Engineer: An exposed phenylalanine sits on a helix of our target, an X8 domain-containing protein, in the site covered by a 91-residue minibinder.

The target is: MAKTHICLSLIILLYIISEGSFMRVNAQGQKEWCVAKPSSSTEELFNNLNYACSIIDCQIISKGGACYSLDNLYNLASVAMNLYYQAAGRHYWNCNFGGSGLIAITDPSYGNCIYEFRK

The starting binder is: SAYRRVAMLMELMLELIEYAKDTGGKRREFQTAVRSLIPWARQMGRLRRDDEEIRRAIRRFLRALLARFEESGDEEYAGDREAIRELIGEV

The two are predicted to dock like this:
Amino acid sequence: MAKTHICLSLIILLYIISEGSFMRVNAQGQKEWCVAKPSSSTEELFNNLNYACSIIDCQIISKGGACYSLDNLYNLASVAMNLYYQAAGRHYWNCNFGGSGLIAITDPSYGNCIYEFRK
Amino acid sequence: SAYRRVAMLMELMLELIEYAKDTGGKRREFQTAVRSLIPWARQMGRLRRDDEEIRRAIRRFLRALLARFEESGDEEYAGDREAIRELIGEV
Repeated sequence: MAKTHICLSLIILLYIISEGSFMRVNAQGQKEWCVAKPSSSTEELFNNLNYACSIIDCQIISKGGACYSLDNLYNLASVAMNLYYQAAGRHYWNCNFGGSGLIAITDPSYGNCIYEFRK
Repeated sequence: SAYRRVAMLMELMLELIEYAKDTGGKRREFQTAVRSLIPWARQMGRLRRDDEEIRRAIRRFLRALLARFEESGDEEYAGDREAIRELIGEV
């Protein structure tokens, strides 16, 4: 616990502060979204959509919303899953969805459909 | 509010189901959608037992869903129709 731990902690902290482009990015500041895995079944997509929208406001994927698309269940479910993930604090388990969720580090927004990110 | 979220979800689900039904023989996707909603609606009715507005919204949704199944008359969905009728009585 001694001086060695204190020095190592300061070095790690300084590394995090001074360099954000590598390991530190995984700890803070990295934008992450939750989307459905491409391999998700229709049943999984419906289950995820129902679960998320019972908890968070899904107006954006409803009629009149920017993400409304009846021919793209994958996108509807992914937007809903991400809304839940963002609202829940972006913990990795908030994107699990029974193994059908995938954390994305590239903005999945499409056209006027902007996926939420909460700081 | 919880009521608004449930009402929006139910309306979206009806639109998705109608779209899948109308776009040409997506029978498995239609059946999957219905079957994924039944246990969810049952659980929501139980969790929100003391919220009459939410239960009323769920019953309205289930009745609309049942009407679409009866309109088709497809014997394959007879079990699903019966499950929906029973759930209407439970909620």

How do they meet?

Analyst: Binder helix 1 lies across the target from that phenylalanine, F46, to the loop residues Y68 and L70. Binder helix 2 follows the target's helix from T42 to S54. All structures and binding effects here are computed rather than measured, and may be mistaken.

Engineer: With the start as our reference, how does the mutant with L to K at position 37 rank?

Analyst: Level with the reference in predicted binding. On helix 2, leucine only grazes the target's N50. Lysine rests against the target's F46 and N50 and hydrogen-bonds to N47, but binder M8 loses target Q59. The changes may offset each other, and leucine stays.

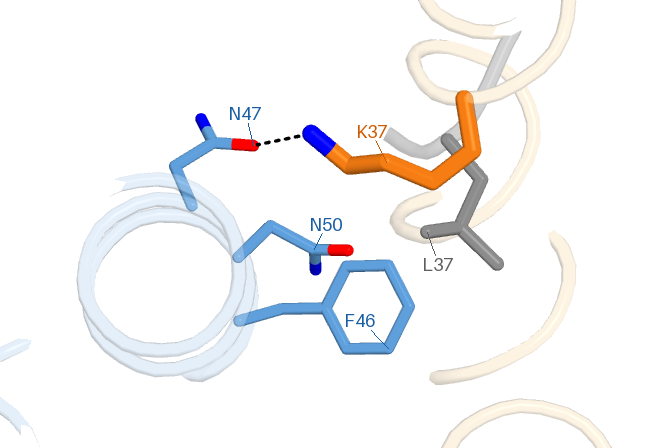
L to K at position 37, with the old side chain gray, the new one orange, and target residues F46, N47 and N50 blue. The close-ups each come from a single predicted structure, whose polar contacts are dashed; the text follows the consensus of the predictions, so the two can differ.

Engineer: With L to E at position 12, is binding tightened or loosened?

Analyst: Greatly loosened, by the look of the prediction. This helix 1 leucine sits against the target's I61. The mutant cannot be placed reliably, so its contacts are unknown, but burying a charge against a hydrophobic surface is probably costly. The edit is dropped.

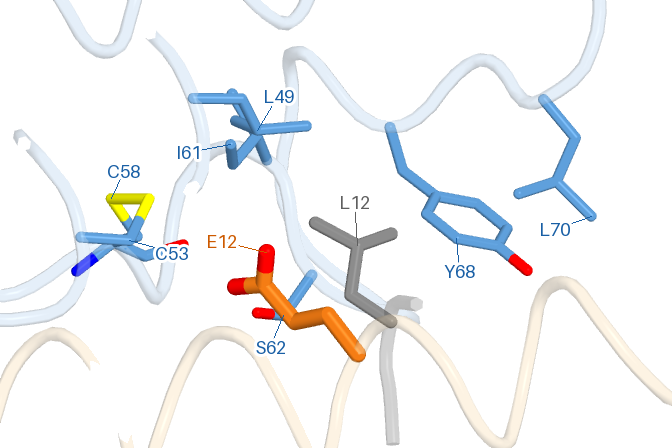
L to E at position 12, laid onto the earlier design's pose, with target residues including L49, I61 and Y68.

Engineer: What's the effect of R to K at position 4?

Analyst: Neutral, as modelled. Neither side chain makes lasting contact with the target from this spot on helix 1, and both are positively charged. The reference keeps arginine.

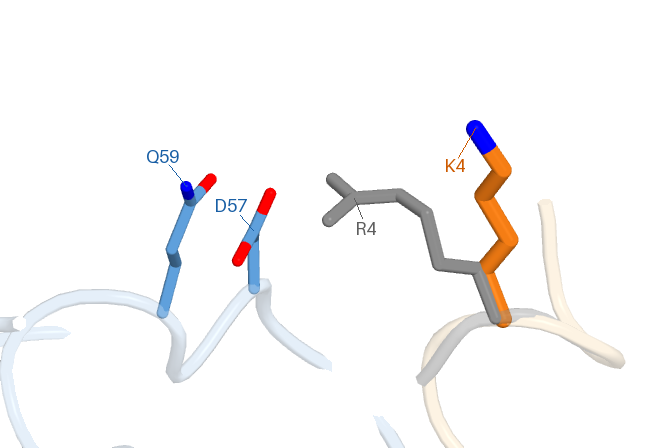
R to K at position 4, with target residues D57 and Q59.

Engineer: Does binding rise after A to M at position 33?

Analyst: Yes, predicted binding rises sharply, and this mutant becomes the reference. Both residues meet the target's F46 from helix 2, but the long, flexible methionine plausibly covers the ring better. Elsewhere, binder L9 gains target S54, binder S36 gains target F46, and binder M13 trades target L49 for N50.

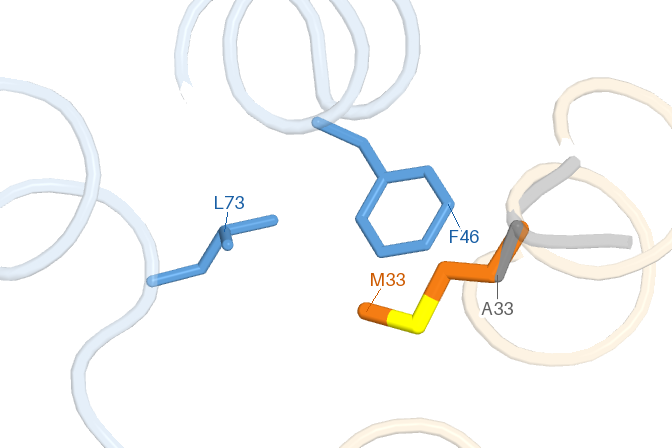
A to M at position 33, with target residues F46 and L73.

Engineer: Does R to W at position 5 give the target a stronger partner?

Analyst: No, a far weaker one is predicted, so arginine stays. Both side chains lie against the target's I55, I56 and D57 from helix 1, but only arginine hydrogen-bonds to the I55 backbone. Losing that bond, and a positive charge near the acidic D57, may explain the drop.

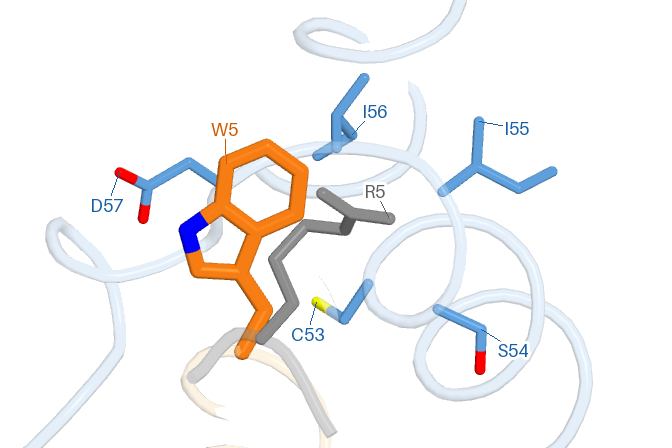
R to W at position 5, with target residues C53 through D57.

Engineer: Would the mutant with F to A at position 69 lose its grip?

Analyst: No, its grip is expected to tighten, making it the new reference. Neither residue at this helix 3 position holds a contact with the target, so the contacts don't explain the gain.

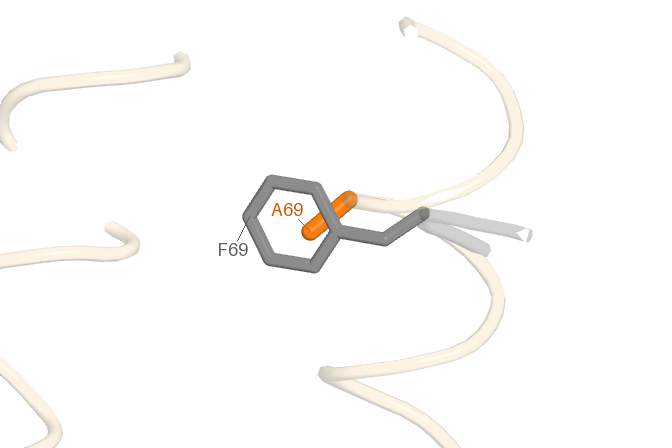
F to A at position 69, with no target residue near enough to draw.

Engineer: Where does M to I at position 13 rank?

Analyst: Below the reference in the prediction, so methionine remains. From helix 1 it reaches the target's F46 and N50, while isoleucine keeps only F46. Binder W40 picks up target N50, but binder L16 loses target F46. A shorter, branched side chain seems to fit this space less well.

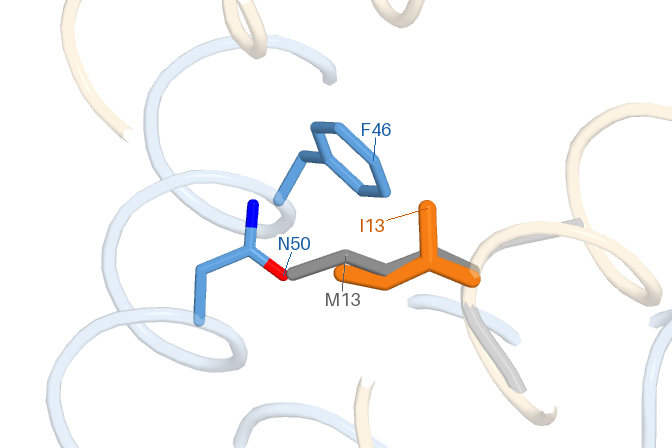
M to I at position 13, with target residues F46 and N50.

Engineer: Does E to S at position 29 tighten or loosen binding?

Analyst: It loosens it, going by the prediction, and is not kept. The helix 2 glutamate leans on the target's T42, which serine hardly reaches. That lost reach may be the cost.

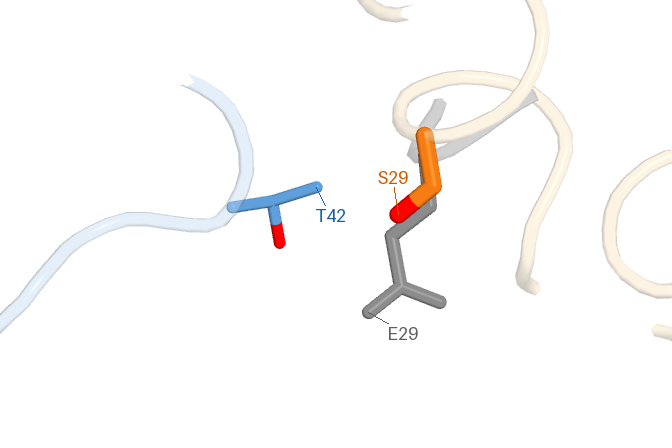
E to S at position 29, with target residue T42.

Engineer: Briefly, what's the effect of L to S at position 37?

Analyst: Positive, as computed, and serine joins the reference. Leucine now lies against the target's F46, whereas serine only brushes it. However, binder L12, L16 and T32 gain contact with target L49, L73 and T42, respectively. A small residue here may let both helices settle closer.

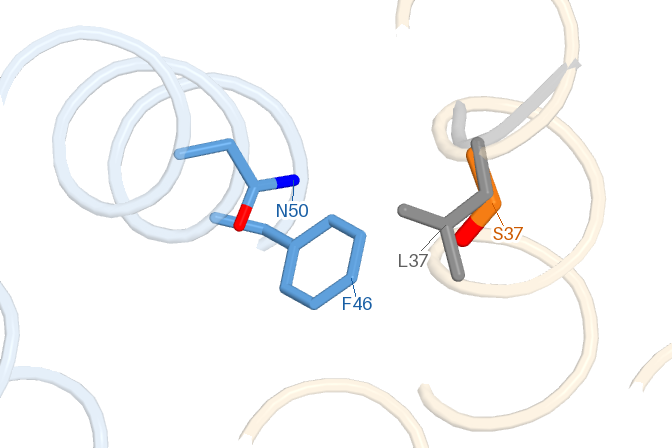
L to S at position 37, with target residues F46 and N50.

Engineer: Tell me whether binding rises after M to I at position 33.

Analyst: No, predicted binding falls, and methionine stays. Isoleucine still meets the target's F46, but binder L9 loses target S54, and binder L16 loses target F46 and L73. Since alanine also ranks lower, the position seems to prefer a long, unbranched side chain.

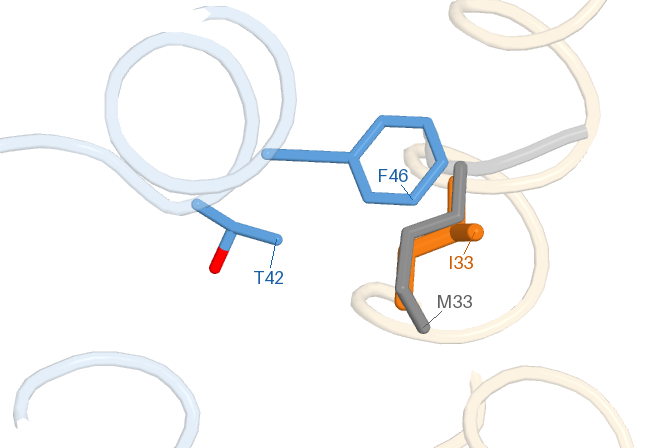
M to I at position 33, with target residues T42 and F46.

Engineer: Does L to M at position 12 make a stronger partner?

Analyst: No, an equivalent one in the prediction, so leucine is retained. Methionine keeps the target's I61 and exchanges L49 for C53 and S62. Taken with the glutamate result, this suggests that hydrophobic character matters more here than exact shape.

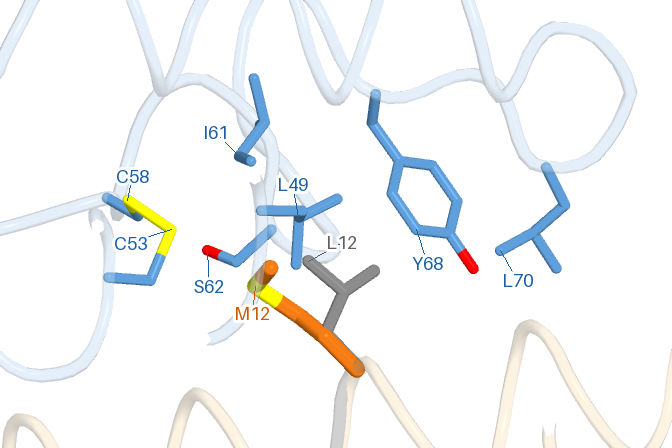
L to M at position 12, with target residues including L49, C53, I61 and S62.

Engineer: Would S to M at position 37 cost the binder grip?

Analyst: Yes, its modelled grip loosens, so serine stays. Methionine makes fuller contact with the target's F46, as does binder I17, but the contacts with target L49, L73 and T42 that came with serine disappear. Bulk here may hold the rest of the interface away.

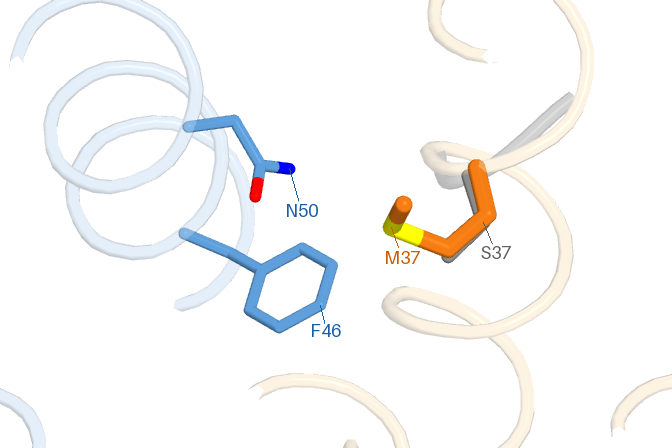
S to M at position 37, with target residues F46 and N50.

Engineer: How does E to S at position 29 rank now that the reference carries S37?

Analyst: Level in predicted binding, and glutamate stays. Contact with the target's T42 fades just as before, so that alone doesn't explain the different outcome. The cost of this edit apparently depends on the rest of the binder.

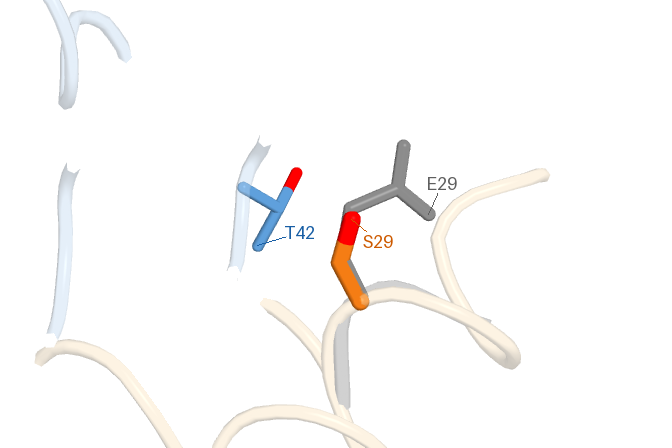
E to S at position 29 in the binder carrying S37, with target residue T42.

Engineer: With E to L at position 15, is binding tighter or looser?

Analyst: Seemingly neither, as predicted, so the reference stands. This helix 1 glutamate forms a salt bridge with the target's K63, hydrogen-bonds to Y68, and rests on Y68 and L70. Leucine gives up the polar bonds but touches those same residues, and binder L12 gains target Y68. Nonpolar contact may make up the difference.

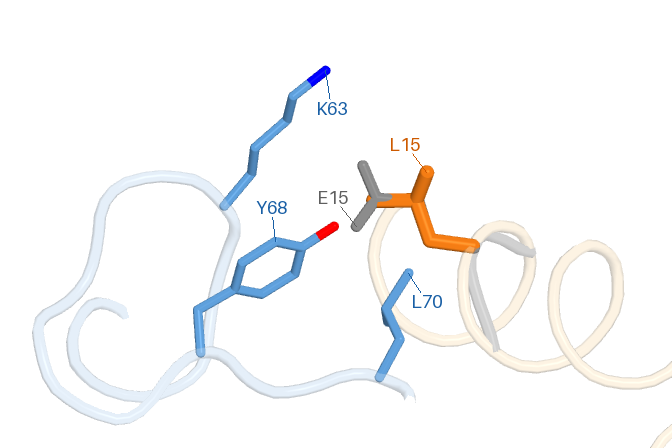
E to L at position 15, with target residues K63, Y68 and L70.

Engineer: And the effect of E to M at position 15?

Analyst: Neutral, by prediction, and glutamate is kept. Methionine also lies against the target's K63, Y68 and L70 without the polar bonds. Those bonds may bring little net benefit, as is common where water competes for them.

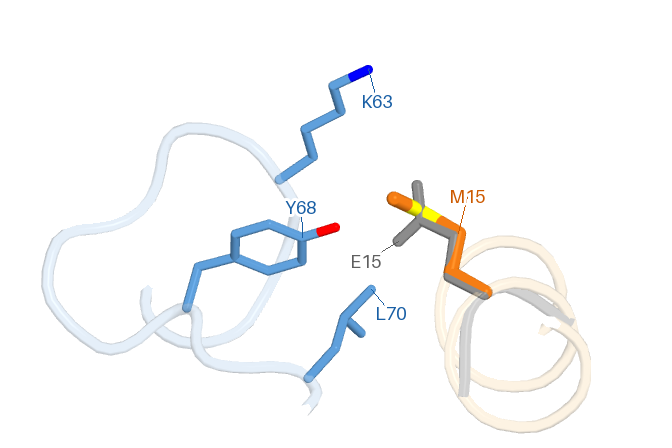
E to M at position 15, with target residues K63, Y68 and L70.

Engineer: Does binding rise with L to V at position 9?

Analyst: No, computed binding stays flat, and leucine remains. From helix 1 it spans the target's N50, C53 and S54, while valine reaches only C53. Binder R5 swaps its packing against target I55 for a backbone hydrogen bond, and binder W40 loses its hydrogen bond to target S54. The interface seems to absorb the rearrangement.

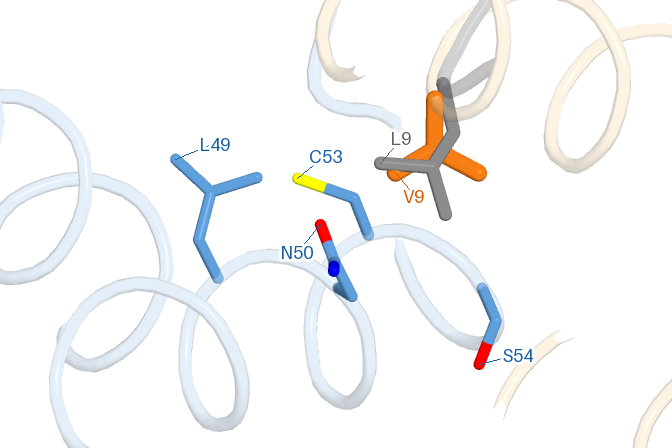
L to V at position 9, with target residues L49, N50, C53 and S54.

Engineer: Which design comes out best overall?

Analyst: The one combining A to M at position 33, L to S at position 37 and F to A at position 69. It is predicted to bind far better than the start, with a confidently modelled interface.

Its sequence is: SAYRRVAMLMELMLELIEYAKDTGGKRREFQTMVRSSIPWARQMGRLRRDDEEIRRAIRRFLRALLARAEESGDEEYAGDREAIRELIGEV

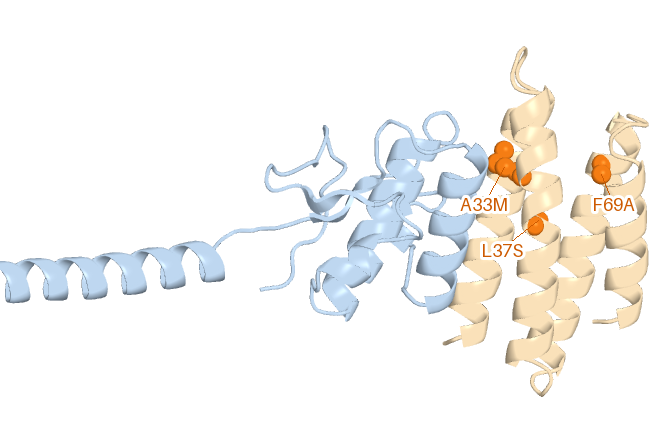
The final complex, with the target pale blue, the binder pale orange, and the altered binder side chains M33, S37 and A69 as orange spheres.

Engineer: So what does this target want from a binder?

Analyst: The predictions favor surrounding the target's F46 with binder M13, L16, M33 and S36, with flexible methionine preferred over isoleucine at 13 and 33. They also favor a small serine at binder position 37, leucine or methionine at 12 against target I61, and arginine at 5 to bond with the target's backbone. Away from the interface, alanine is preferred to phenylalanine at 69.

Binder position 15 accepts glutamate, leucine or methionine, 9 accepts valine, and 4 accepts lysine, while glutamate is the safer choice at 29. The predictions argue most strongly against glutamate at 12 and tryptophan at 5, and they also discourage bulk at 37, even when it adds contact with the target's F46.